# Side-chain substitutions in a minibinder against RlpA

A binder that settles on exposed β-strands has to replace the water around a mixture of nonpolar side chains, charged groups and backbone edges. It must cover the nonpolar surface closely without stranding a polar group away from any partner. The target here is the endolytic peptidoglycan transglycosylase RlpA from Pseudomonadota, and the binder is a helical protein of 84 residues. Every structure and every effect on binding described here comes from computation, not measurement.

Target sequence: MIVRAITVACVAFWLASAKGDAAGSCQRGVASFYGRWHHGKRTASGAPFDMNASTAASIRLPLGTMVLVTNLANGRSEVVRINDRGPYVRGRIIDLSQGTARRLGFEQAGLATVTVCVIRKAAAER

Starting binder sequence: DIPSPYELVMFLEDPDEEEFEKSLKKLLKKFKKNHSKEDTKKFEKKLKKLEKAFKKYLKTKSEESFVKVAKLFAKIMNFLVAHQ

Here is the predicted structure of the unmutated complex.
Amino acid sequence: MIVRAITVACVAFWLASAKGDAAGSCQRGVASFYGRWHHGKRTASGAPFDMNASTAASIRLPLGTMVLVTNLANGRSEVVRINDRGPYVRGRIIDLSQGTARRLGFEQAGLATVTVCVIRKAAAER
Amino acid sequence: DIPSPYELVMFLEDPDEEEFEKSLKKLLKKFKKNHSKEDTKKFEKKLKKLEKAFKKYLKTKSEESFVKVAKLFAKIMNFLVAHQ
């Protein structure tokens, strides 16, 4: 029945949105970056950290999540893959690669207020 | 008017080539009204690259094609921010 199909779809959408990791969900918060000190070290994903790549660390988002990060001060955006864990600092929601921070225009400032919007969920994790 | 990450997600999750092309044409039309012919030409080139990448994504649905569409979309957003 049409009513049952609509109800199931609405519940599934609502549950996905409530987790904060669904495609289209966004979070606003403070971003920082990390660079040369960690360059070449293994990330939580197992890949070596490349400070020039478009990657980030998140506590909340699954590894492999694709996000669009927007610097609210200048409106610049970058597509970023979550490949690491952290930051473990109260008040920060994401740590970007140094190259990403440079392209977003906040490398010199060190911090930015950003939105982090999920554009693709991580593939099914093992 | 700068397209949002939500619009990108909608096009990638439920792709429709005609609706996507219509959205790009509308965006170009709005841009033309308020910008030079030189800047409009640059913007049109960027939109053509995005359209080509989206067609490839429709055919392949690969991660590589997804990433290319998303990156080109972000470049469009950045171009529009720079030309506000």
């Amino acid at each position: 029945m049409i009513v049952r199909a609509i109800t199931v779809a609405c519940v599934a959408f609502w549950l996905a949105s409530a987790k904060g990791d669904a495609a289209g969900s966004c979070q606003r918060g403070v971003a920082s970056f990390y660079g040369r000190w960690h360059h070449g070290k293994r990330t939580a994903s197992g890949a070596p950290f490349d400070m020039n790549a478009s990657t980030a660390a998140s506590i909340r988002l699954p590894l492999g999540t694709m996000v669009l990060v927007t610097n609210l001060a200048n409106g610049r955006s970058e597509v970023v893959r979550i490949n690491d864990r952290g930051p473990y600092v109260r008040g920060r929601i994401i740590d970007l690669s140094q190259g990403t921070a440079r392209r977003l225009g906040f490398e010199q400032a060190g911090l930015a207020t950003v939105t982090v919007c999920v554009i693709r969920k991580a593939a099914a994790e093992r | 008017d700068i397209p949002s990450p939500y619009e990108l997600v909608m096009f990638l999750e439920d792709p429709d080539e005609e609706e996507f092309e219509k959205s790009l044409k509308k965006l170009l039309k709005k841009f033309k009204k308020n910008h030079s012919k030189e800047d409009t030409k640059k913007f049109e080139k960027k939109l053509k690259k995005l359209e080509k990448a989206f067609k490839k994504y429709l055919k392949t649905k690969s991660e590589e094609s997804f990433v290319k569409v998303a990156k080109l979309f972000a470049k469009i957003m950045n171009f529009l921010v720079a030309h506000q």

The starting design uses two helices. From helix 1, Pro5, Leu8 and Val9 rest on a nonpolar patch formed by target Ala23, Leu68, Cys117 and Ile119. From helix 4, Phe66 meets target Ile119 and Arg120, Ala70 and Lys71 meet target Val79, Met77 meets target Leu68, and Val81 meets target Gly75. Binder Glu63 forms a salt bridge with target Arg81, and binder Asn78 hydrogen-bonds to the backbone of target Ser77. All substitutions are in the binder, and each mutant is made from and compared with the running best, initially this design.

1. The mutant p.Met10Leu + p.Leu24Ala is predicted to impair binding. Neither Met10 in helix 1 nor Leu24 in helix 2 has a steady contact with the target, yet the mutant cannot be placed with confidence. Shortening leucine to alanine might loosen the binder's own packing, but the contacts offer no explanation, and the two effects cannot be separated.

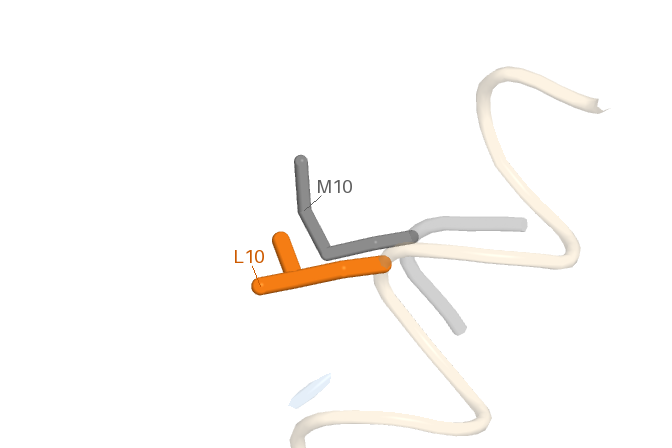
The p.Met10Leu site, overlaid on the earlier pose with no target residue near enough to draw; in the close-ups, old side chains are gray, new ones orange and target residues blue. The close-ups each come from a single predicted structure, whose polar contacts are dashed; the discussion ignores those that don't recur across predictions.

2. The substitution p.Val9Ile is predicted to be strongly damaging. Binder Val9 fits against target Ala23 and Ile119, whereas the isoleucine mutant has no reliable pose. Both side chains are nonpolar and β-branched, differing by one methylene group, so the likely difficulty is a shortage of room.

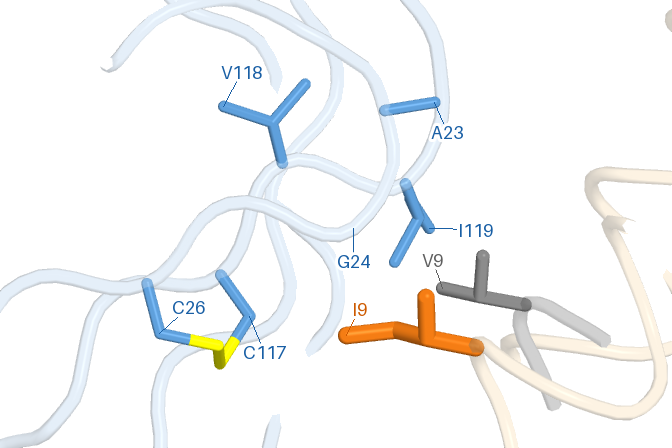
The p.Val9Ile substitution beside target Ala23, Gly24, Cys117 and Ile119.

3. With p.Pro3Gln, predicted binding is severely impaired. Pro3 lies in the loop before helix 1 and makes no lasting target contact, so no lost interaction accounts for the mutant's uncertain placement. Proline restricts the backbone, and it may help to organize the start of the helix.

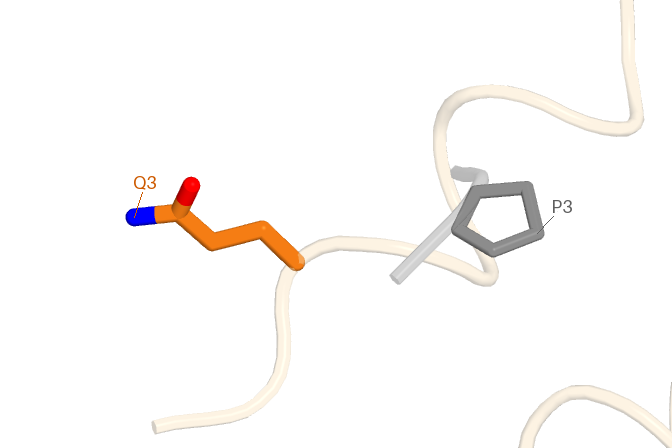
The p.Pro3Gln site, overlaid on the earlier pose, with no target residue within drawing range.

4. The combination p.Val9Ile + p.Val67Ile is predicted to be damaging. It enlarges both the valine against target Ala23 and Ile119 and a helix 4 valine that only grazes target Met66 and Arg81. No dependable pose results. The penalty is milder than for p.Val9Ile alone, but the contacts do not show why.

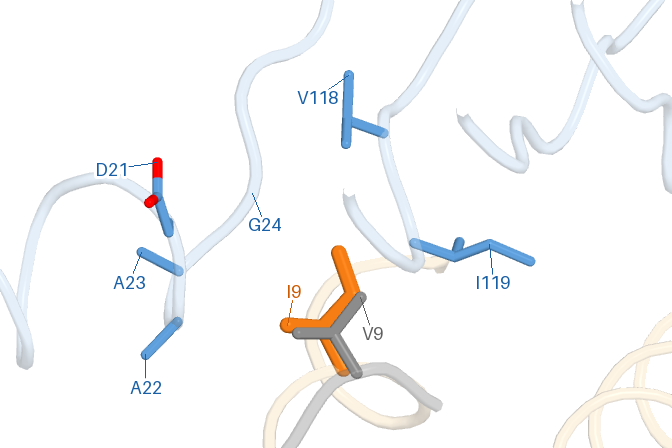
The p.Val9Ile substitution of the double mutant, near target Ala23, Gly24, Val118 and Ile119.

5. A large loss of binding is predicted for p.Met77His. Binder Met77 lays a flexible, nonpolar chain against target Leu68, and with histidine the complex becomes uncertain. A rigid, polar imidazole ring is probably a poor partner for leucine, which offers it no hydrogen bond.

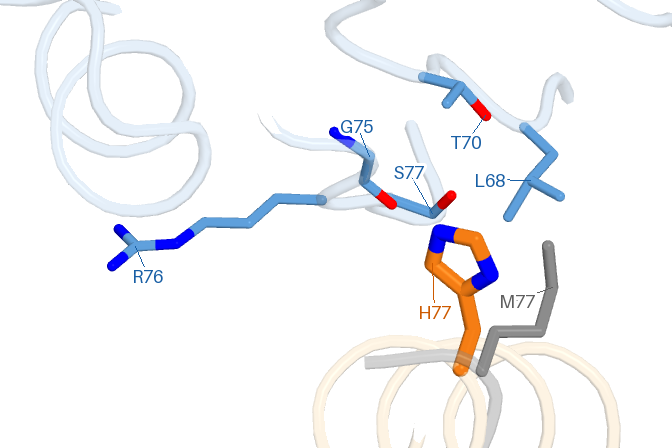
The p.Met77His substitution, overlaid on the earlier pose, with target Leu68, Thr70 and Ser77.

6. The mutant p.Glu13Met + p.Lys71Trp is predicted to impair binding greatly. In the running best, Glu13 of helix 1 just brushes target Ala23, while Lys71 lies against target Val79. The mutant trades two charged side chains for hydrophobic ones and has no well-defined pose. The bulky indole may fit badly where the slender lysine lies, although either substitution could be responsible.

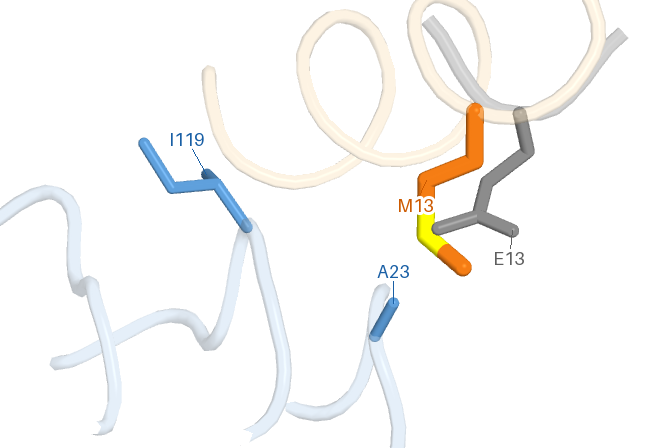
The p.Glu13Met substitution, overlaid on the earlier pose, near target Ala23 and Ile119.

7. For p.Pro5Ser, the prediction is again strongly damaging. The ring of binder Pro5 supplies compact nonpolar surface to target Leu68 and Cys117. Serine has much less carbon to offer this patch, which may explain why the mutant cannot be positioned reliably.

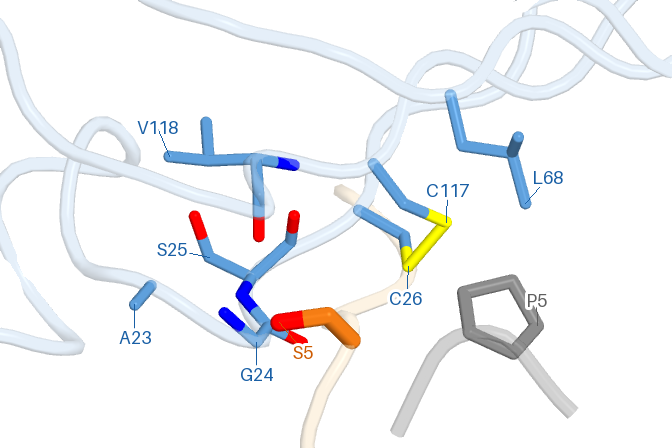
The p.Pro5Ser substitution, overlaid on the earlier pose, with target Cys26, Leu68 and Cys117.

8. Together, p.Pro5Asp + p.Leu8Val are predicted to be highly damaging. Aspartate brings a charge to the position facing target Leu68 and Cys117, and valine shortens the side chain that reaches target Ile119. Either could weaken the nonpolar contact of helix 1, and no trustworthy pose is available to distinguish them.

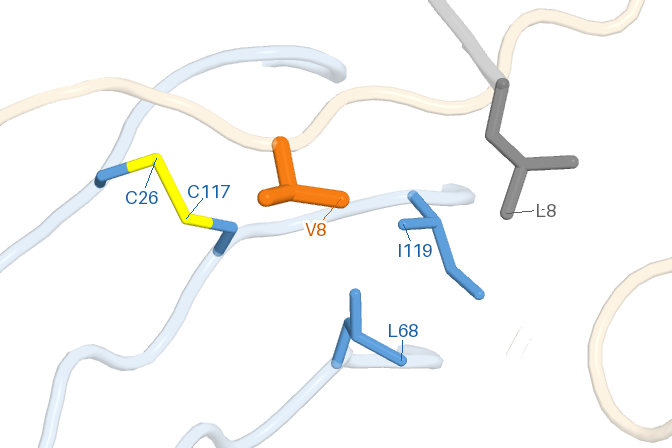
The p.Leu8Val substitution, overlaid on the earlier pose, with target Cys26, Leu68, Cys117 and Ile119.

9. The pair p.Val9Phe + p.Val81Leu is predicted to impair binding severely. The original valines touch target Ala23 and Ile119 from helix 1 and target Gly75 from helix 4. With both enlarged, the binder's position is in doubt. Crowding at position 9 would agree with the isoleucine mutants, but Leu81 may also contribute.

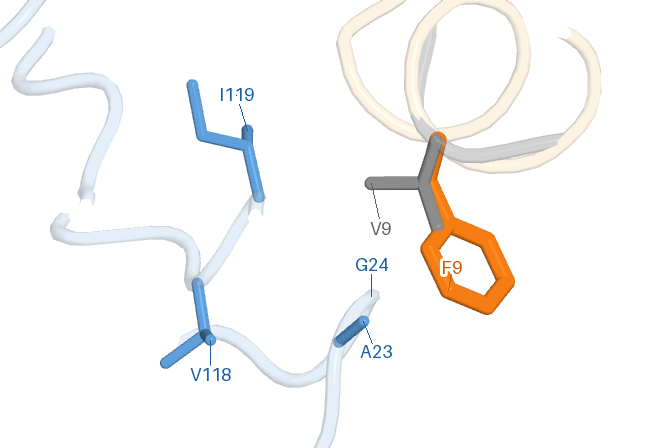
The p.Val9Phe substitution, overlaid on the earlier pose, beside target Ala23, Gly24 and Ile119.

10. Predicted binding is impaired by p.Leu8Phe + p.Lys71Arg. Binder Leu8 and Lys71 rest on target Ile119 and Val79, respectively, and neither replacement can be placed with assurance. The substitutions preserve hydrophobicity and charge but introduce broad, flat groups, suggesting that shape matters at one or both sites. The starting design remains the running best.

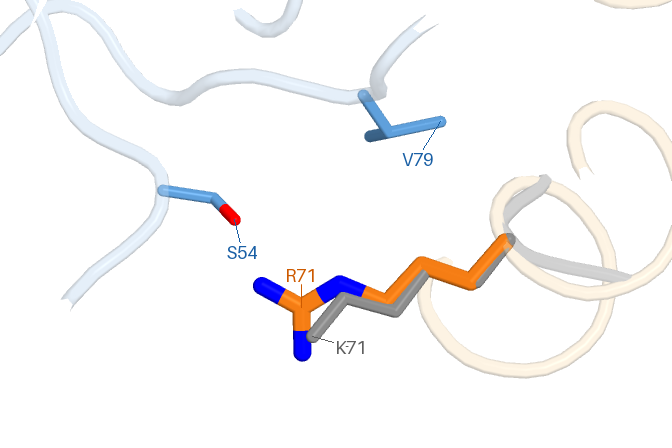
The p.Lys71Arg substitution, overlaid on the earlier pose, with target Ser54 and Val79.

11. The mutant p.Asn78Trp + p.Val81Thr is predicted to improve binding greatly, and it becomes the running best. Binder position 78 gives up its hydrogen bond to the backbone of target Ser77, and the new indole spreads over target Leu72, Asn74 and Gly75. Thr81 does not maintain valine's contact with that glycine. The pose also shifts: binder Pro5 moves from target Leu68 to Cys26, Glu63 gains target Met66, and Val67 gains target Val79, while Leu8 and Ala70 draw back from target Ile119 and Val79. Covering the loop with a broad ring is a plausible source of the gain, though this mutant alone cannot apportion the credit.

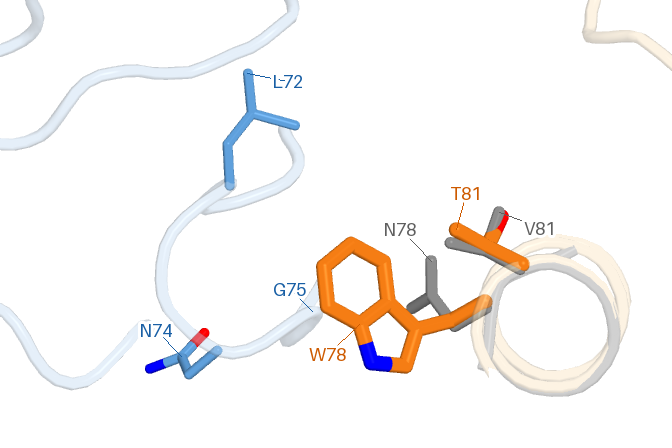
The p.Asn78Trp + p.Val81Thr substitutions with target Leu72, Asn74 and Gly75, the old binder overlaid on the new pose.

12. The reversion p.Trp78Asn is predicted to be strongly damaging. Asparagine recovers the hydrogen bond to target Ser77 but abandons the packing on target Leu72, Asn74 and Gly75. The pose shifts, with binder Pro5 returning to target Leu68 and binder Ala70 and Lys71 to target Val79, and the contacts gained with target Cys26 and Met66 disappear, as does that of binder Val67. Because Thr81 is still present, this mutant isolates the tryptophan as a major contributor. One exposed hydrogen bond, competing with water, seems to be worth less than the surface the indole covers.

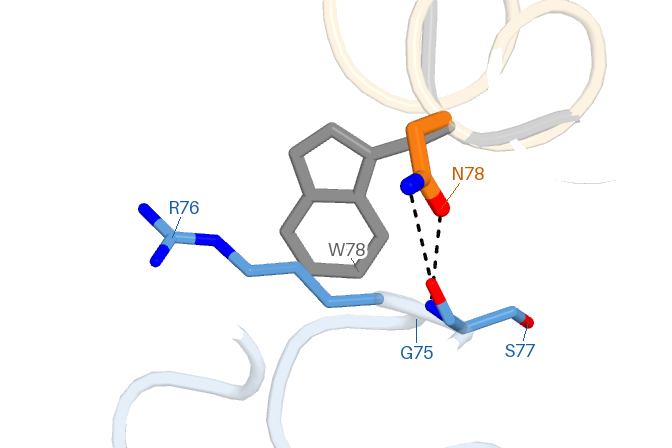
The p.Trp78Asn substitution near target Gly75, Arg76 and Ser77, the old binder overlaid on the new pose.

13. For p.Glu63Asp + p.Trp78Asn, a large impairment of binding is predicted, and no convincing pose emerges. Besides removing the indole from the target loop, the mutant shortens the acid that pairs with target Arg81 and leans on target Met66. Aspartate may reach these less well, but losing tryptophan is already very costly, so the separate effect at position 63 is unknown.

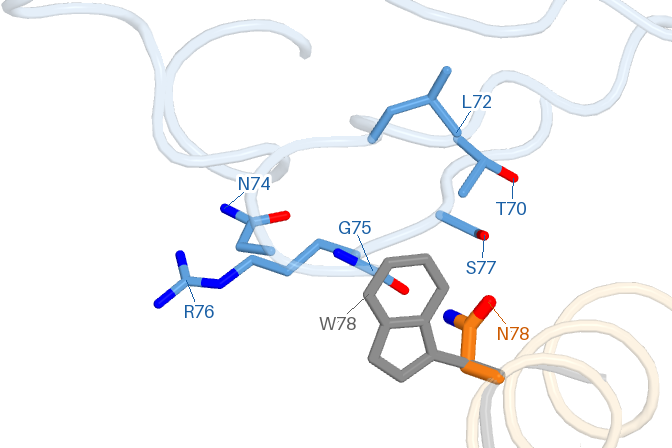
The p.Trp78Asn substitution of the double mutant, overlaid on the earlier pose, with target Leu72, Asn74, Gly75 and Ser77.

14. The substitution p.Ala70Ser is predicted to be tolerated, with essentially no change in binding. Alanine and serine alike only skim target Leu68, Val79 and Ile119, although binder Glu63 loses its contact with target Met66. This loosely packed position apparently has space for a hydroxyl group but gains nothing from it. The running best keeps alanine.

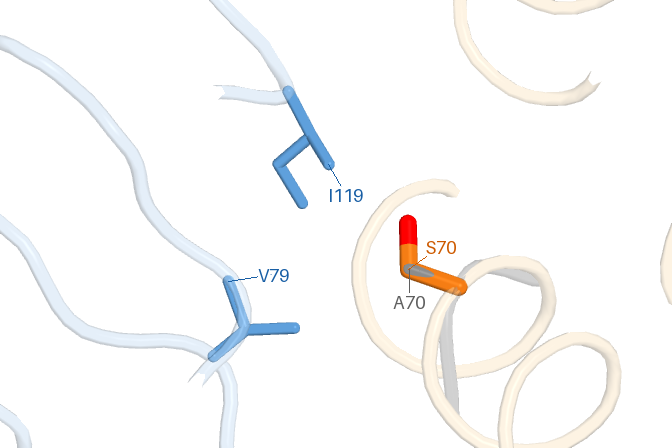
The p.Ala70Ser substitution beside target Val79 and Ile119.

15. Introducing p.Leu8Met is predicted to impair binding. In the running best, binder Leu8 makes only glancing contact with target Ile119. Methionine packs against that residue more fully, but the pose shifts. The added contact does not explain the outcome; the displacement, or the cost of ordering a flexible side chain, may outweigh it.

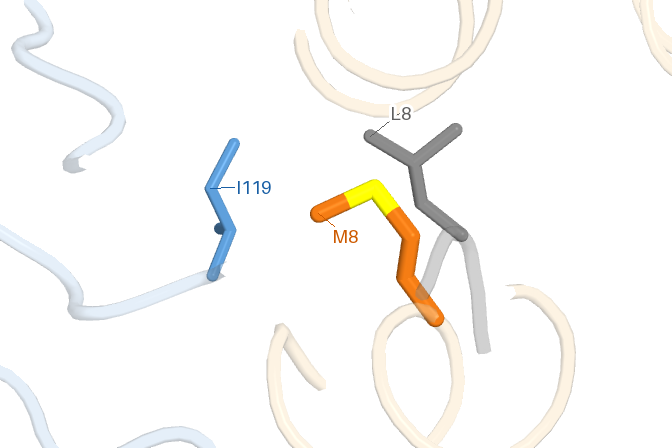
The p.Leu8Met substitution with target Ile119.

16. At the same position, p.Leu8Asn is predicted to be severely damaging. The binder adopts a different pose, in which Asn8 has left target Ile119 and lightly touches target Asp21 and Lys121. An amide is much less suited than leucine to nonpolar surroundings. Leu8 may therefore help to hold helix 1 in place despite its slight direct contact.

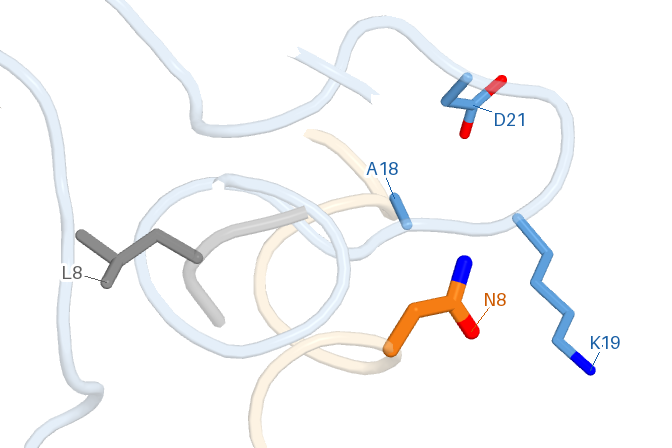
The p.Leu8Asn substitution with target Ala18, Lys19 and Asp21, the old binder overlaid on the new pose.

17. The substitution p.Pro5Thr is predicted to be advantageous and gives a new running best. Binder Pro5 contacts target Cys26 and Cys117; threonine keeps Cys117 and exchanges Cys26 for Gly24. The neighboring binder Tyr6 also gains a contact with target Ala23. Threonine's methyl group may preserve packing that serine cannot supply, although serine was tried before Trp78 was present and the pose had shifted, so the comparison is imperfect.

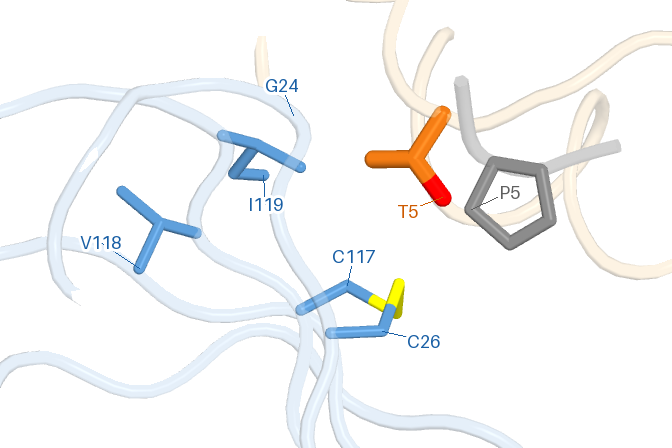
The p.Pro5Thr substitution with target Gly24, Cys26, Cys117 and Ile119.

The best design overall is this last mutant, which carries p.Pro5Thr + p.Asn78Trp + p.Val81Thr. It is predicted to bind far better than the starting design, and its interface is modelled with confidence.

Final binder sequence: DIPSTYELVMFLEDPDEEEFEKSLKKLLKKFKKNHSKEDTKKFEKKLKKLEKAFKKYLKTKSEESFVKVAKLFAKIMWFLTAHQ

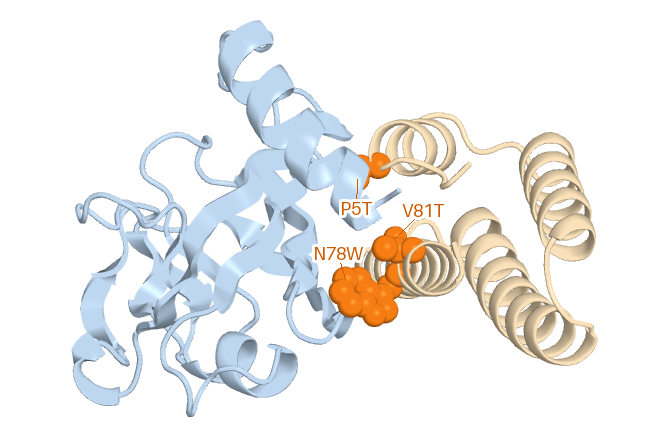
The final complex, with the target in pale blue, the binder in pale orange and the side chains that differ from the start as orange spheres.

For this target, the predictions favor a broad aromatic side chain at binder position 78, where tryptophan covers target Leu72, Asn74 and Gly75. Thr81 accompanies it without any demonstrated benefit of its own. In helix 1, they favor compact side chains with some nonpolar surface: Thr5 against target Gly24 and Cys117, and Val9 against target Ala23 and Ile119. Between them, binder Tyr6 lies along target Ala23, Gly24 and Ser25.

Helix 4 completes the modelled interface with nonpolar contacts, placing Phe66 on target Ile119 and Arg120, Val67 on target Val79, and Ala74 on target Leu68. It also supplies complementary charges: binder Glu63 pairs with target Arg81 while resting on Met66, and binder Lys71 pairs with target Glu78. None of these helix 4 residues is tested by a single substitution, so their individual importance is less certain.

The predictions favor keeping Pro3, Leu8 and Met77, even though none is a main contact in the final complex. They argue against extra bulk at position 9, serine at position 5, methionine or asparagine at position 8, histidine at position 77, and giving up the aromatic packing at position 78 for a single hydrogen bond.